# Substitutions in a nanobody modelled against Bartonella ornithine carbamoyltransferase

The starting design was a 118-residue nanobody (VHH), modelled against what may be a single domain of Bartonella ornithine carbamoyltransferase.

Target sequence: MQLGYSETIADTARVLSRFVDIVILRTTKHQRMLELAQYAQIPVINALTDDTHPCQILADILTYEEHRGPITGKILAWLGDGNNVLHSLIEAAALFGFHLHVATPKGSEPQEQFLHWARERGAYLTLTHKSSKSSSRC

Starting nanobody: QVKLEESGGGLVQAGGSLRLSCAASGSTSSIDIMGWFRQAPGKEREFVADILLSVGRTYYADSVKGRFTIYRDNYKNTVYLQMNSLKPEDTAVYYCNAKELLDPGKYWGQGTQVTVSS

Folding the sequences together gives this model.
């Protein structure tokens, strides 16, 4: 009751921490992101800003490699609306050899041209959808 | 909504094996993780194993490591729990669980009974 929401976030962080190596969140729910980062045992990167930042992705990868070892073979999760930063991350998956799990709302998927480009170069990409909050009324 | 249906439970002698199955149906495109929990009489529900469906990375409770194997068939939206070297302590109702990576909204099956006799 009093801690149900916090315990749910902590469970999410624990599950993420055992299955993925880095989480990149693009969400307007800033408080949820902060709570998740509090409990996570893996890096949680905020992709909230709308500025175009291919250089930011490269910087984040280099920072990870300085602290956690090579990123090749690791699992990165993008969670949130697709944008140009996601497209740069998809290209980085091909170049650095990490697996990218992309969960976007329907209608916010990455553009096919980036997926095609990366897959032709051997990127291992998984695409899923975040469930919409459309309460399915009968 | 996602519906989970477990099968494969039953009675088995200690040292034996069973394979549980859990098939997901409905709005499955958002399911990222599936797994198993169990609940023995008078005890809290406890984690057994789960798997990240995208790449097949797995995680096990210490009490079952080396004896249980979780694996997936993504085409059928089904996960399996192969349970070997069963012990009376493994007796429980086994529940399938499914969730999204970021959403703790968990889906649960109805449970399947596993009974290990000595």
């Amino acid at each position: 009751m009093q801690l149900g929401y916090s315990e749910t976030i902590a469970d999410t962080a624990r599950v993420l921490s055992r299955f993925v190596d880095i989480v990149i969140l693009r969400t307007t729910k800033h408080q949820r992101m902060l709570e998740l980062a509090q409990y996570a045992q893996i890096p949680v990167i905020n992709a909230l800003t709308d500025d175009t930042h291919p250089c930011q992705i490269l910087a984040d990868i280099l920072t990870y490699e300085e602290h956690r070892g090579p990123i090749t073979g690791k699992i990165l999760a993008w969670l949130g609306d697709g944008n140009n930063v996601l497209h740069s991350l998809i290209e980085a998956a091909a170049l650095f050899g990490f697996h990218l799990h992309v969960a976007t709302p329907k209608g916010s998927e990455p553009q096919e041209q980036f997926l095609h480009w990366a897959r032709e170069r051997g990127a291992y990409l998984t695409l899923t959808h975040k469930s919409s909050k459309s309460s399915s009324r009968c | 909504q996602v519906k989970l249906e477990e099968s494969g439970g039953g009675l088995v002698q200690a040292g034996g094996s069973l394979r549980l199955s859990c098939a997901a149906s409905g709005s499955t495109s958002s399911i990222d993780i599936m797994g198993w929990f169990r609940q023995a009489p008078g005890k809290e529900r406890e984690f057994v194993a789960d798997i990240l469906l995208s790449v097949g990375r797995t995680y096990y409770a210490d009490s079952v490591k080396g004896r249980f194997t979780i694996y997936r068939d993504n085409y059928k939206n089904t996960v399996y729990l192969q349970m070997n070297s069963l012990k009376p302590e493994d007796t429980a109702v086994y529940y399938c669980n499914a969730k999204e990576l970021l959403d703790p909204g968990k889906y649960w099956g109805q449970g399947t009974q596993v009974t290990v006799s000595s």

Numbering is sequential along each chain and follows no antibody scheme. Every verdict on binding came from a computed assessment of the interface, and the structures too were predicted, not measured.

The nanobody's CDR1 and CDR2 gathered around a target helix bearing V15, R18 and F19, and reached across to strand residues including H99, H101 and T126. CDR3 lay against target L16, L79 and the loop residue S131. Each trial modified the best design so far, called the reference, which was initially this one.

## Trial 1: I33K

In CDR1, I33 rested against target V15 and F19. With lysine there, the design came out far behind in the prediction. No reliable pose was found, plausibly because a charged amine is costly to bury against nonpolar helix residues.

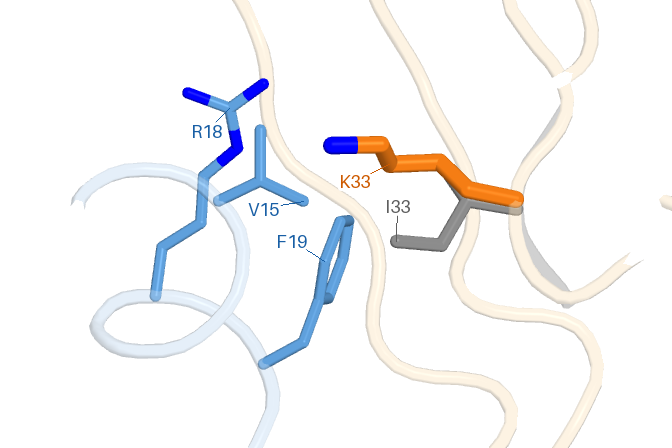
I33K overlaid on the reference pose near target V15, R18 and F19, with the old side chain gray, the new one orange and target residues blue. The close-ups each come from a single predicted structure, whose polar contacts are dashed; the text goes by what most predictions agree on, which may be fewer bonds.

## Trial 2: L52V+R57K

Both CDR2 residues touched target F19, and R57 also hydrogen-bonded to its backbone, contacted target I75 and formed a salt bridge with target D21. The calculation strongly disfavored the pair and could not place the nanobody with confidence. Valine is shorter than leucine, and lysine keeps arginine's charge without its flat guanidinium group, so either may have loosened the fit around F19.

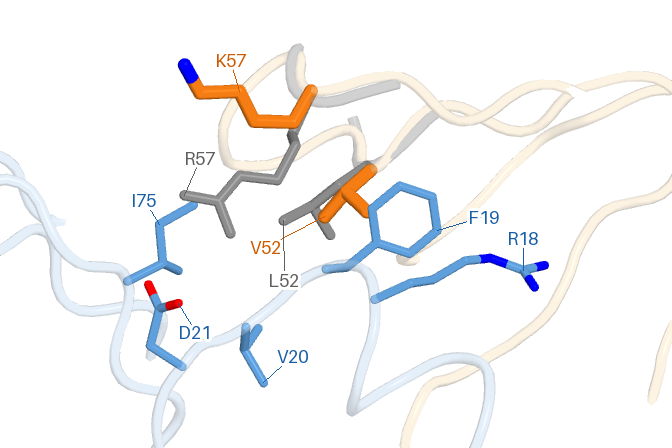
L52V+R57K overlaid on the reference pose near target F19, D21 and I75.

## Trial 3: D50I

D50 of CDR2 made a salt bridge with target R18 and lay against target F19. Isoleucine put the design far behind in the prediction, with no dependable pose. It probably left R18 without a countercharge, a loss that extra nonpolar surface would not repay.

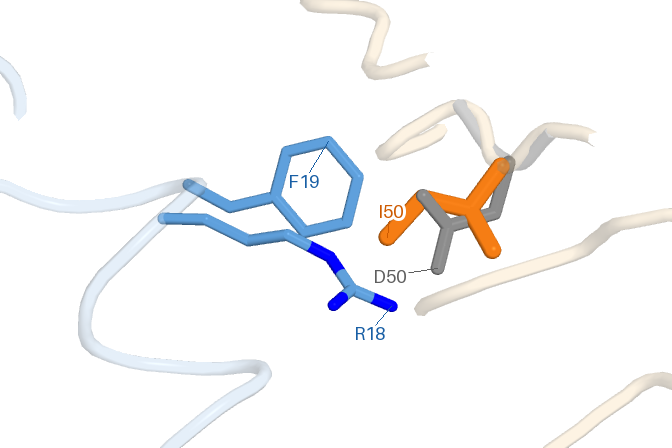
D50I overlaid on the reference pose near target R18 and F19.

## Trial 4: I33Y+P104K

I33 sat on target V15 and F19, while P104 of CDR3 touched target T8. This combination was heavily disfavored by the calculation, and its binding mode was unresolved. Tyrosine may have been too large and polar for the site, or losing proline may have relaxed CDR3; the trial did not separate these effects.

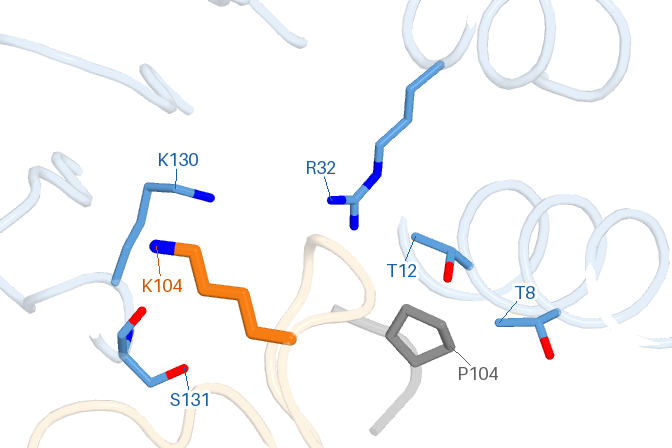
P104K overlaid on the reference pose near target T8, T12 and R32.

## Trial 5: D32T+L52D

D32 of CDR1 hydrogen-bonded to target H101 and T128, and L52 leaned on target F19. In the prediction, the variant fell far behind. No trustworthy pose emerged. Threonine may have failed to reproduce the hydrogen bonds, and aspartate would be a poor partner for a nonpolar ring.

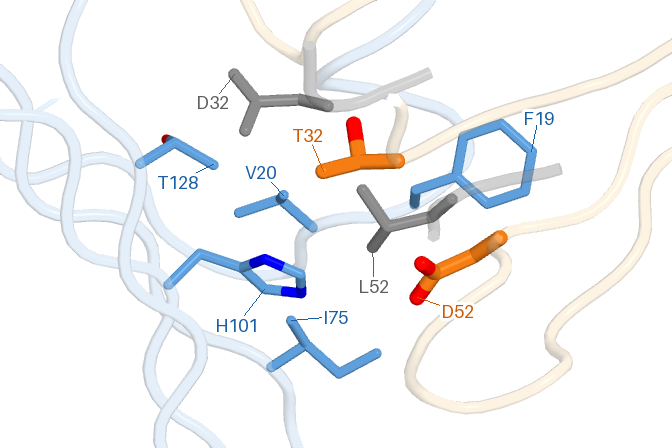
D32T+L52D near target F19, H101 and T128.

## Trial 6: Y59Q

The ring of Y59, in CDR2, lay against target R18 and F19. Glutamine was strongly disfavored by the calculation and left the docking uncertain. A flexible amide probably could not replace a broad aromatic face, which suits both an arginine and another ring.

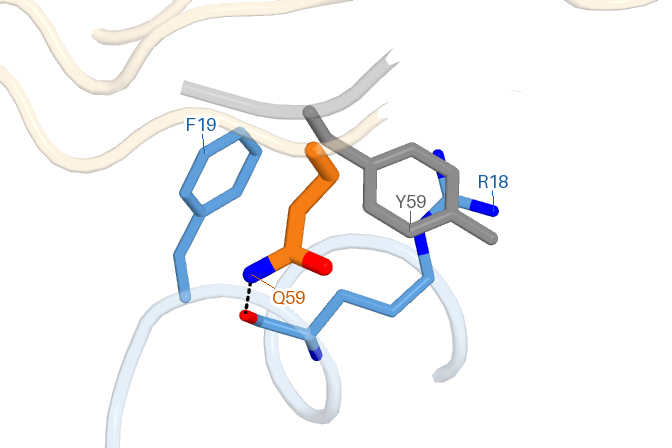
Y59Q near target R18 and F19.

## Trial 7: R57M

R57 combined packing on target F19 and I75 with polar bonds to the F19 backbone and target D21. The methionine variant came out far behind in the prediction and lacked a credible pose. Methionine retains a long nonpolar chain, which suggested that arginine's polar head mattered.

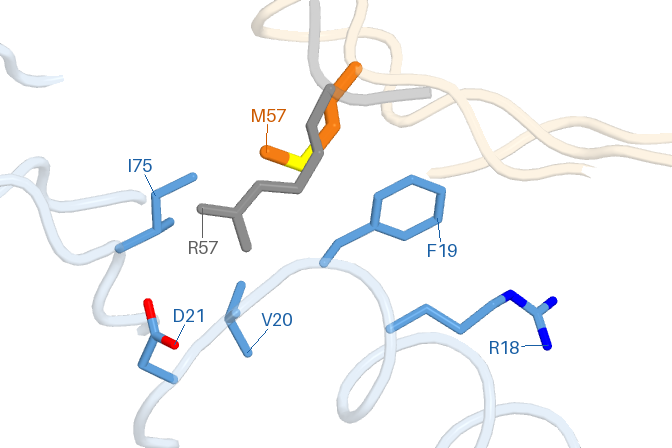
R57M near target F19, D21 and I75.

## Trial 8: S54L

S54 of CDR2 hydrogen-bonded to target H101, made a backbone hydrogen bond with target Y124 and touched target T126. The calculation disfavored leucine by a wide margin, returning no settled pose. Leucine lacks the hydroxyl, and its bulk may have pushed the loop away from the target's strands.

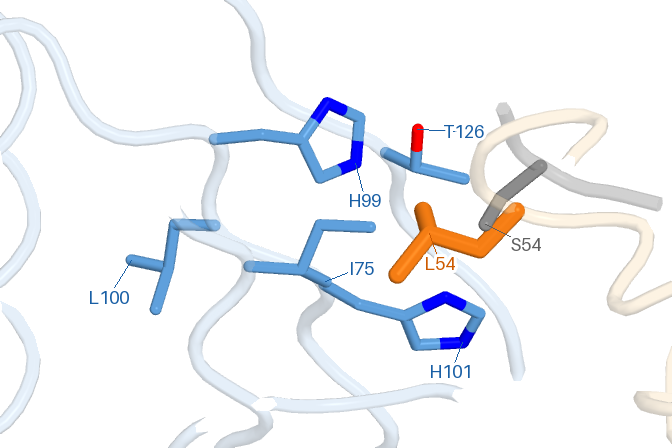
S54L overlaid on the reference pose near target H99, H101 and T126.

## Trial 9: D50N+R57E

D50 and R57 formed salt bridges with target R18 and D21, respectively. Changing both left the design far behind in the prediction. The complex could not be modelled reliably. Asparagine removed one charge and glutamate reversed the other, so both ion pairs were presumably lost, with possible repulsion from D21.

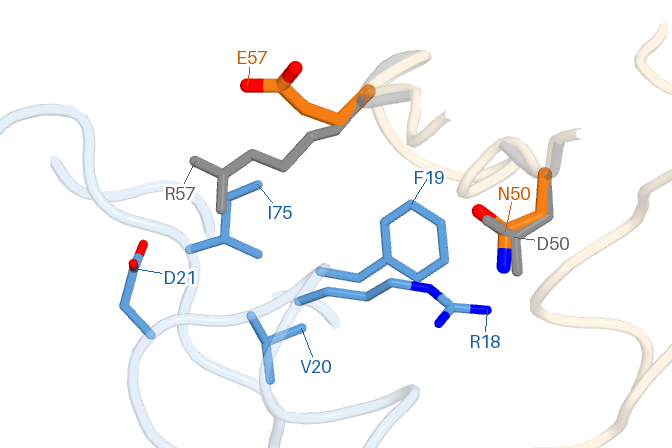
D50N+R57E overlaid on the reference pose near target R18, F19 and D21.

## Trial 10: E100D+L101T

In CDR3, E100 hydrogen-bonded to the side chain and backbone of target S131, and L101 packed against target L16 and H101. The pair was strongly disfavored by the calculation, with no convincing placement. Both replacements are shorter, so either may have failed to reach its partners.

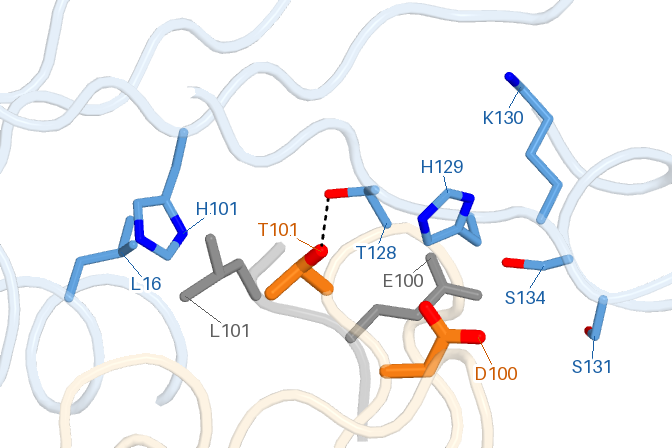
E100D+L101T near target L16, H101 and S131.

## Trial 11: D50V+L101T

D50 paired with target R18, while L101 contacted target L16 and H101. Far behind the reference in the prediction, this variant also had no dependable pose. Losing the acid could have sufficed, as D50I suggested, so the effect of threonine remained unknown.

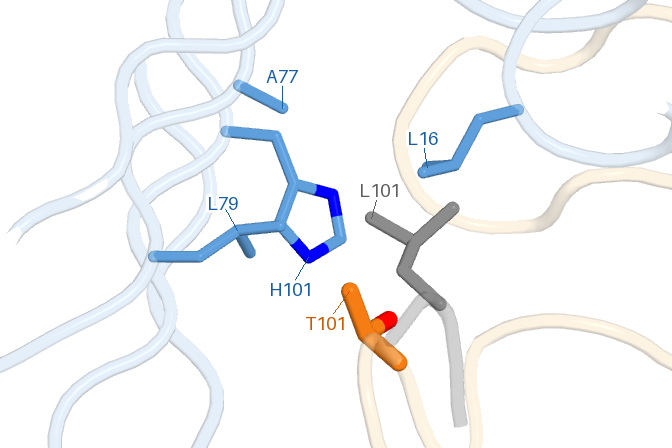
L101T overlaid on the reference pose near target L16, L79 and H101.

## Trial 12: I51E

I51 of CDR2 only grazed target F19. Glutamate came out behind in the prediction, and the starting design remained the reference. E51 made equally little contact, but E100 lost its packing and side-chain hydrogen bond with target S131. The local contacts did not explain this. Position 51 usually faces a nanobody's core, where a charge could disturb the loops indirectly.

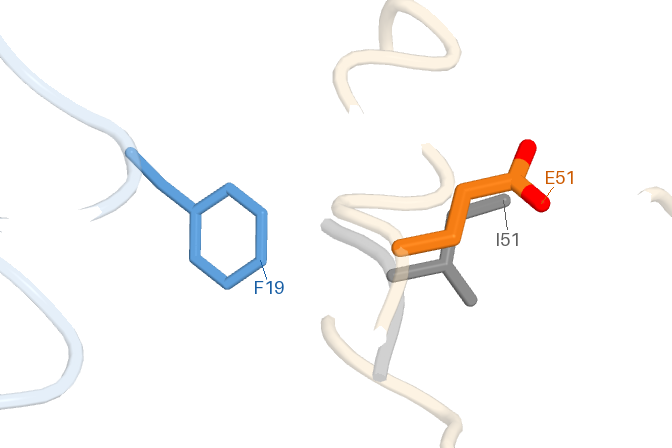
I51E near target F19.

## Trial 13: L102F

L102 of CDR3 touched target L79 and made a backbone hydrogen bond with target R32. Phenylalanine was favored by the calculation, and this variant became the reference. The hydrogen bond disappeared, but F102 packed against target L16, V23, A77, W78, L79 and A103. The larger ring probably filled a hydrophobic pocket between helix and strands that leucine had only partly reached.

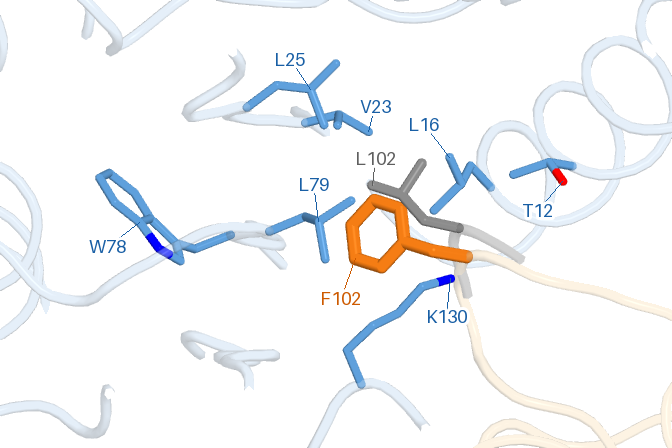
L102F near target L16, V23, W78 and L79.

## Trial 14: D50F+L101E

On the L102F background, this trial replaced D50, the partner of target R18, and L101, which lay on target L16 and H101. The prediction put the variant far behind and offered no reliable pose. Likely causes were the missing salt bridge, a charge introduced beside the hydrophobic pocket, or both.

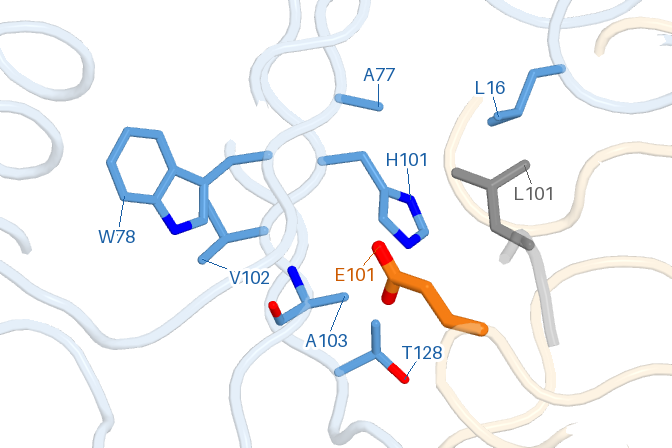
L101E overlaid on the reference pose near target L16, A77 and H101.

## Trial 15: K99G+K106Y

In CDR3, K99 touched target V15 but lay near the positive charge of target R18. K106, initially paired with target D11, sat close to target K133 in the current reference. The double substitution came out ahead in the prediction and was carried forward with L102F.

G99 made no persistent contact, Y106 packed against target K133, and D32 lost its hydrogen bond to target H101. Relief of two like-charge encounters may have outweighed the lost contacts, although neither substitution was tested alone.

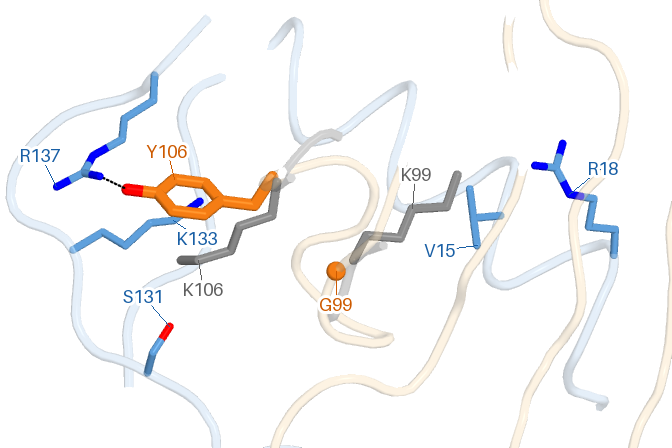
K99G+K106Y near target V15, R18 and K133.

## Trial 16: E100N

E100 now formed a salt bridge with target K130, as well as hydrogen bonds with target S131. Asparagine was strongly disfavored by the calculation. N100 made only a hydrogen bond to the backbone of target H129.

Elsewhere, D103 gained contacts with target S131 and D32 regained its hydrogen bond to target H101, while S30, D32 and V55 lost other contacts. Glutamate's reach and charge together appeared to anchor the target loop, consistent with the result for E100D+L101T.

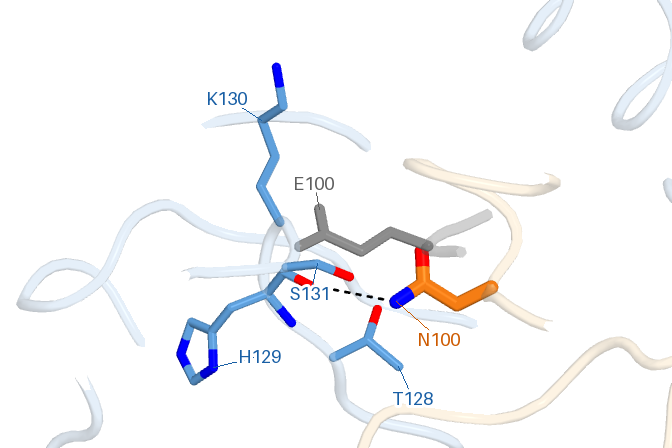
E100N near target H129, K130 and S131.

## Trial 17: Y59I+Y106W

Y59 lay on target R18 and F19, and Y106 on target K133. The variant came out far behind in the prediction. Both new residues kept the same partners, and D103 even gained a salt bridge with target K130, so the contacts did not account for the drop. Loss of the ring at 59 would agree with Y59Q, but tryptophan may also have contributed.

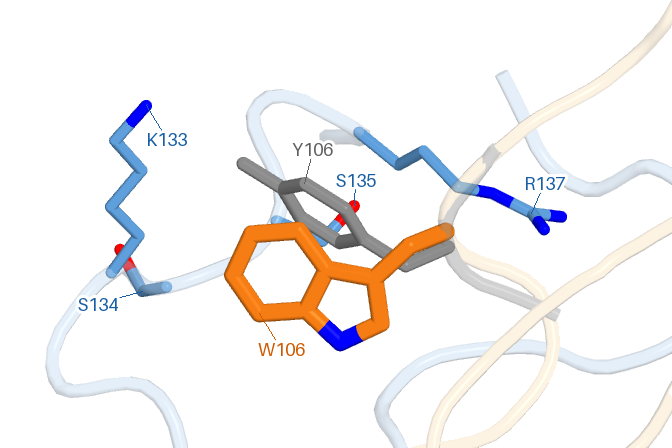
Y106W near target K133, S134 and R137.

## Trial 18: L101W

L101 nestled against target L16, V20 and H101. The calculation heavily disfavored tryptophan and found no convincing pose. The indole was probably too bulky for this site. Together with the threonine and glutamate variants, neither tested alone, this suggested a need for a medium-sized nonpolar residue.

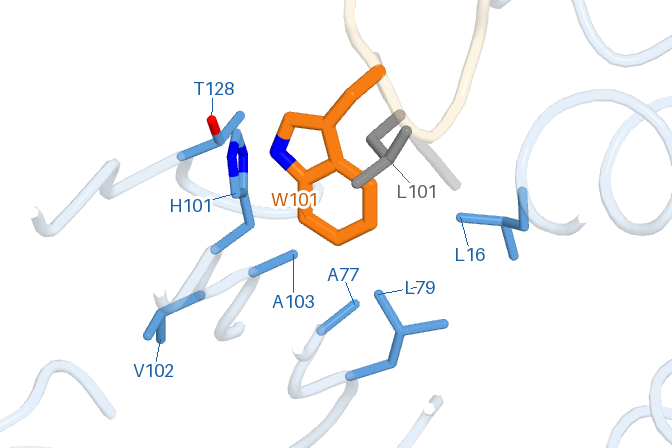
L101W overlaid on the reference pose near target L16, A77 and H101.

## The resulting design

The best design was that of trial 15, carrying K99G+L102F+K106Y. It came out far ahead of the starting design in the prediction, although its modelled interface was only moderately confident.

Final nanobody: QVKLEESGGGLVQAGGSLRLSCAASGSTSSIDIMGWFRQAPGKEREFVADILLSVGRTYYADSVKGRFTIYRDNYKNTVYLQMNSLKPEDTAVYYCNAGELFDPGYYWGQGTQVTVSS

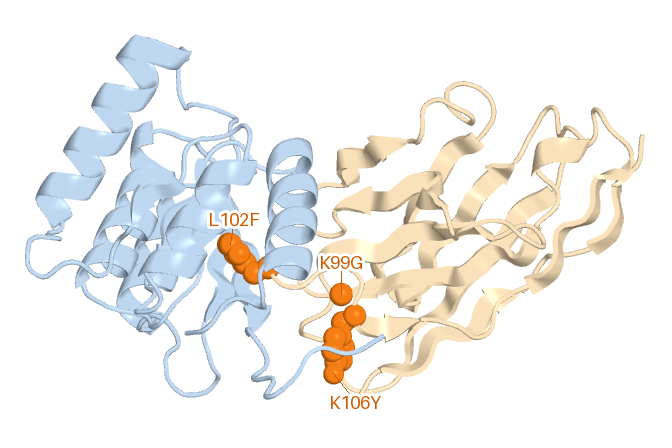
The whole final complex, with the target pale blue, the binder pale orange and side chains that differ from the start shown as orange spheres.

## What the predictions favor against this target

The predictions favored a close fit around the target helix at R18 and F19. On the binder, this meant an acid at 50, an aromatic ring at 59, arginine at 57 and aliphatic residues at 33 and 52, although position 52 was only changed in pairs. The small hydroxyl-bearing S54 suited the neighboring target strands.

In CDR3, the calculation favored phenylalanine at 102 for the hydrophobic pocket lined by target L16, V23, A77 and L79, with leucine beside it at 101. Glutamate at 100 suited target K130 and S131. Glycine at 99 and tyrosine at 106 were favored as a pair over lysines near target R18 and K133.

The predictions argued against placing charge at the nonpolar positions 33 and 51, adding bulk at 54 or 101, and removing the charges at 50, 57 or 100. Larger side chains were thus no general remedy: the one enlargement favored on its own reached into a hydrophobic pocket.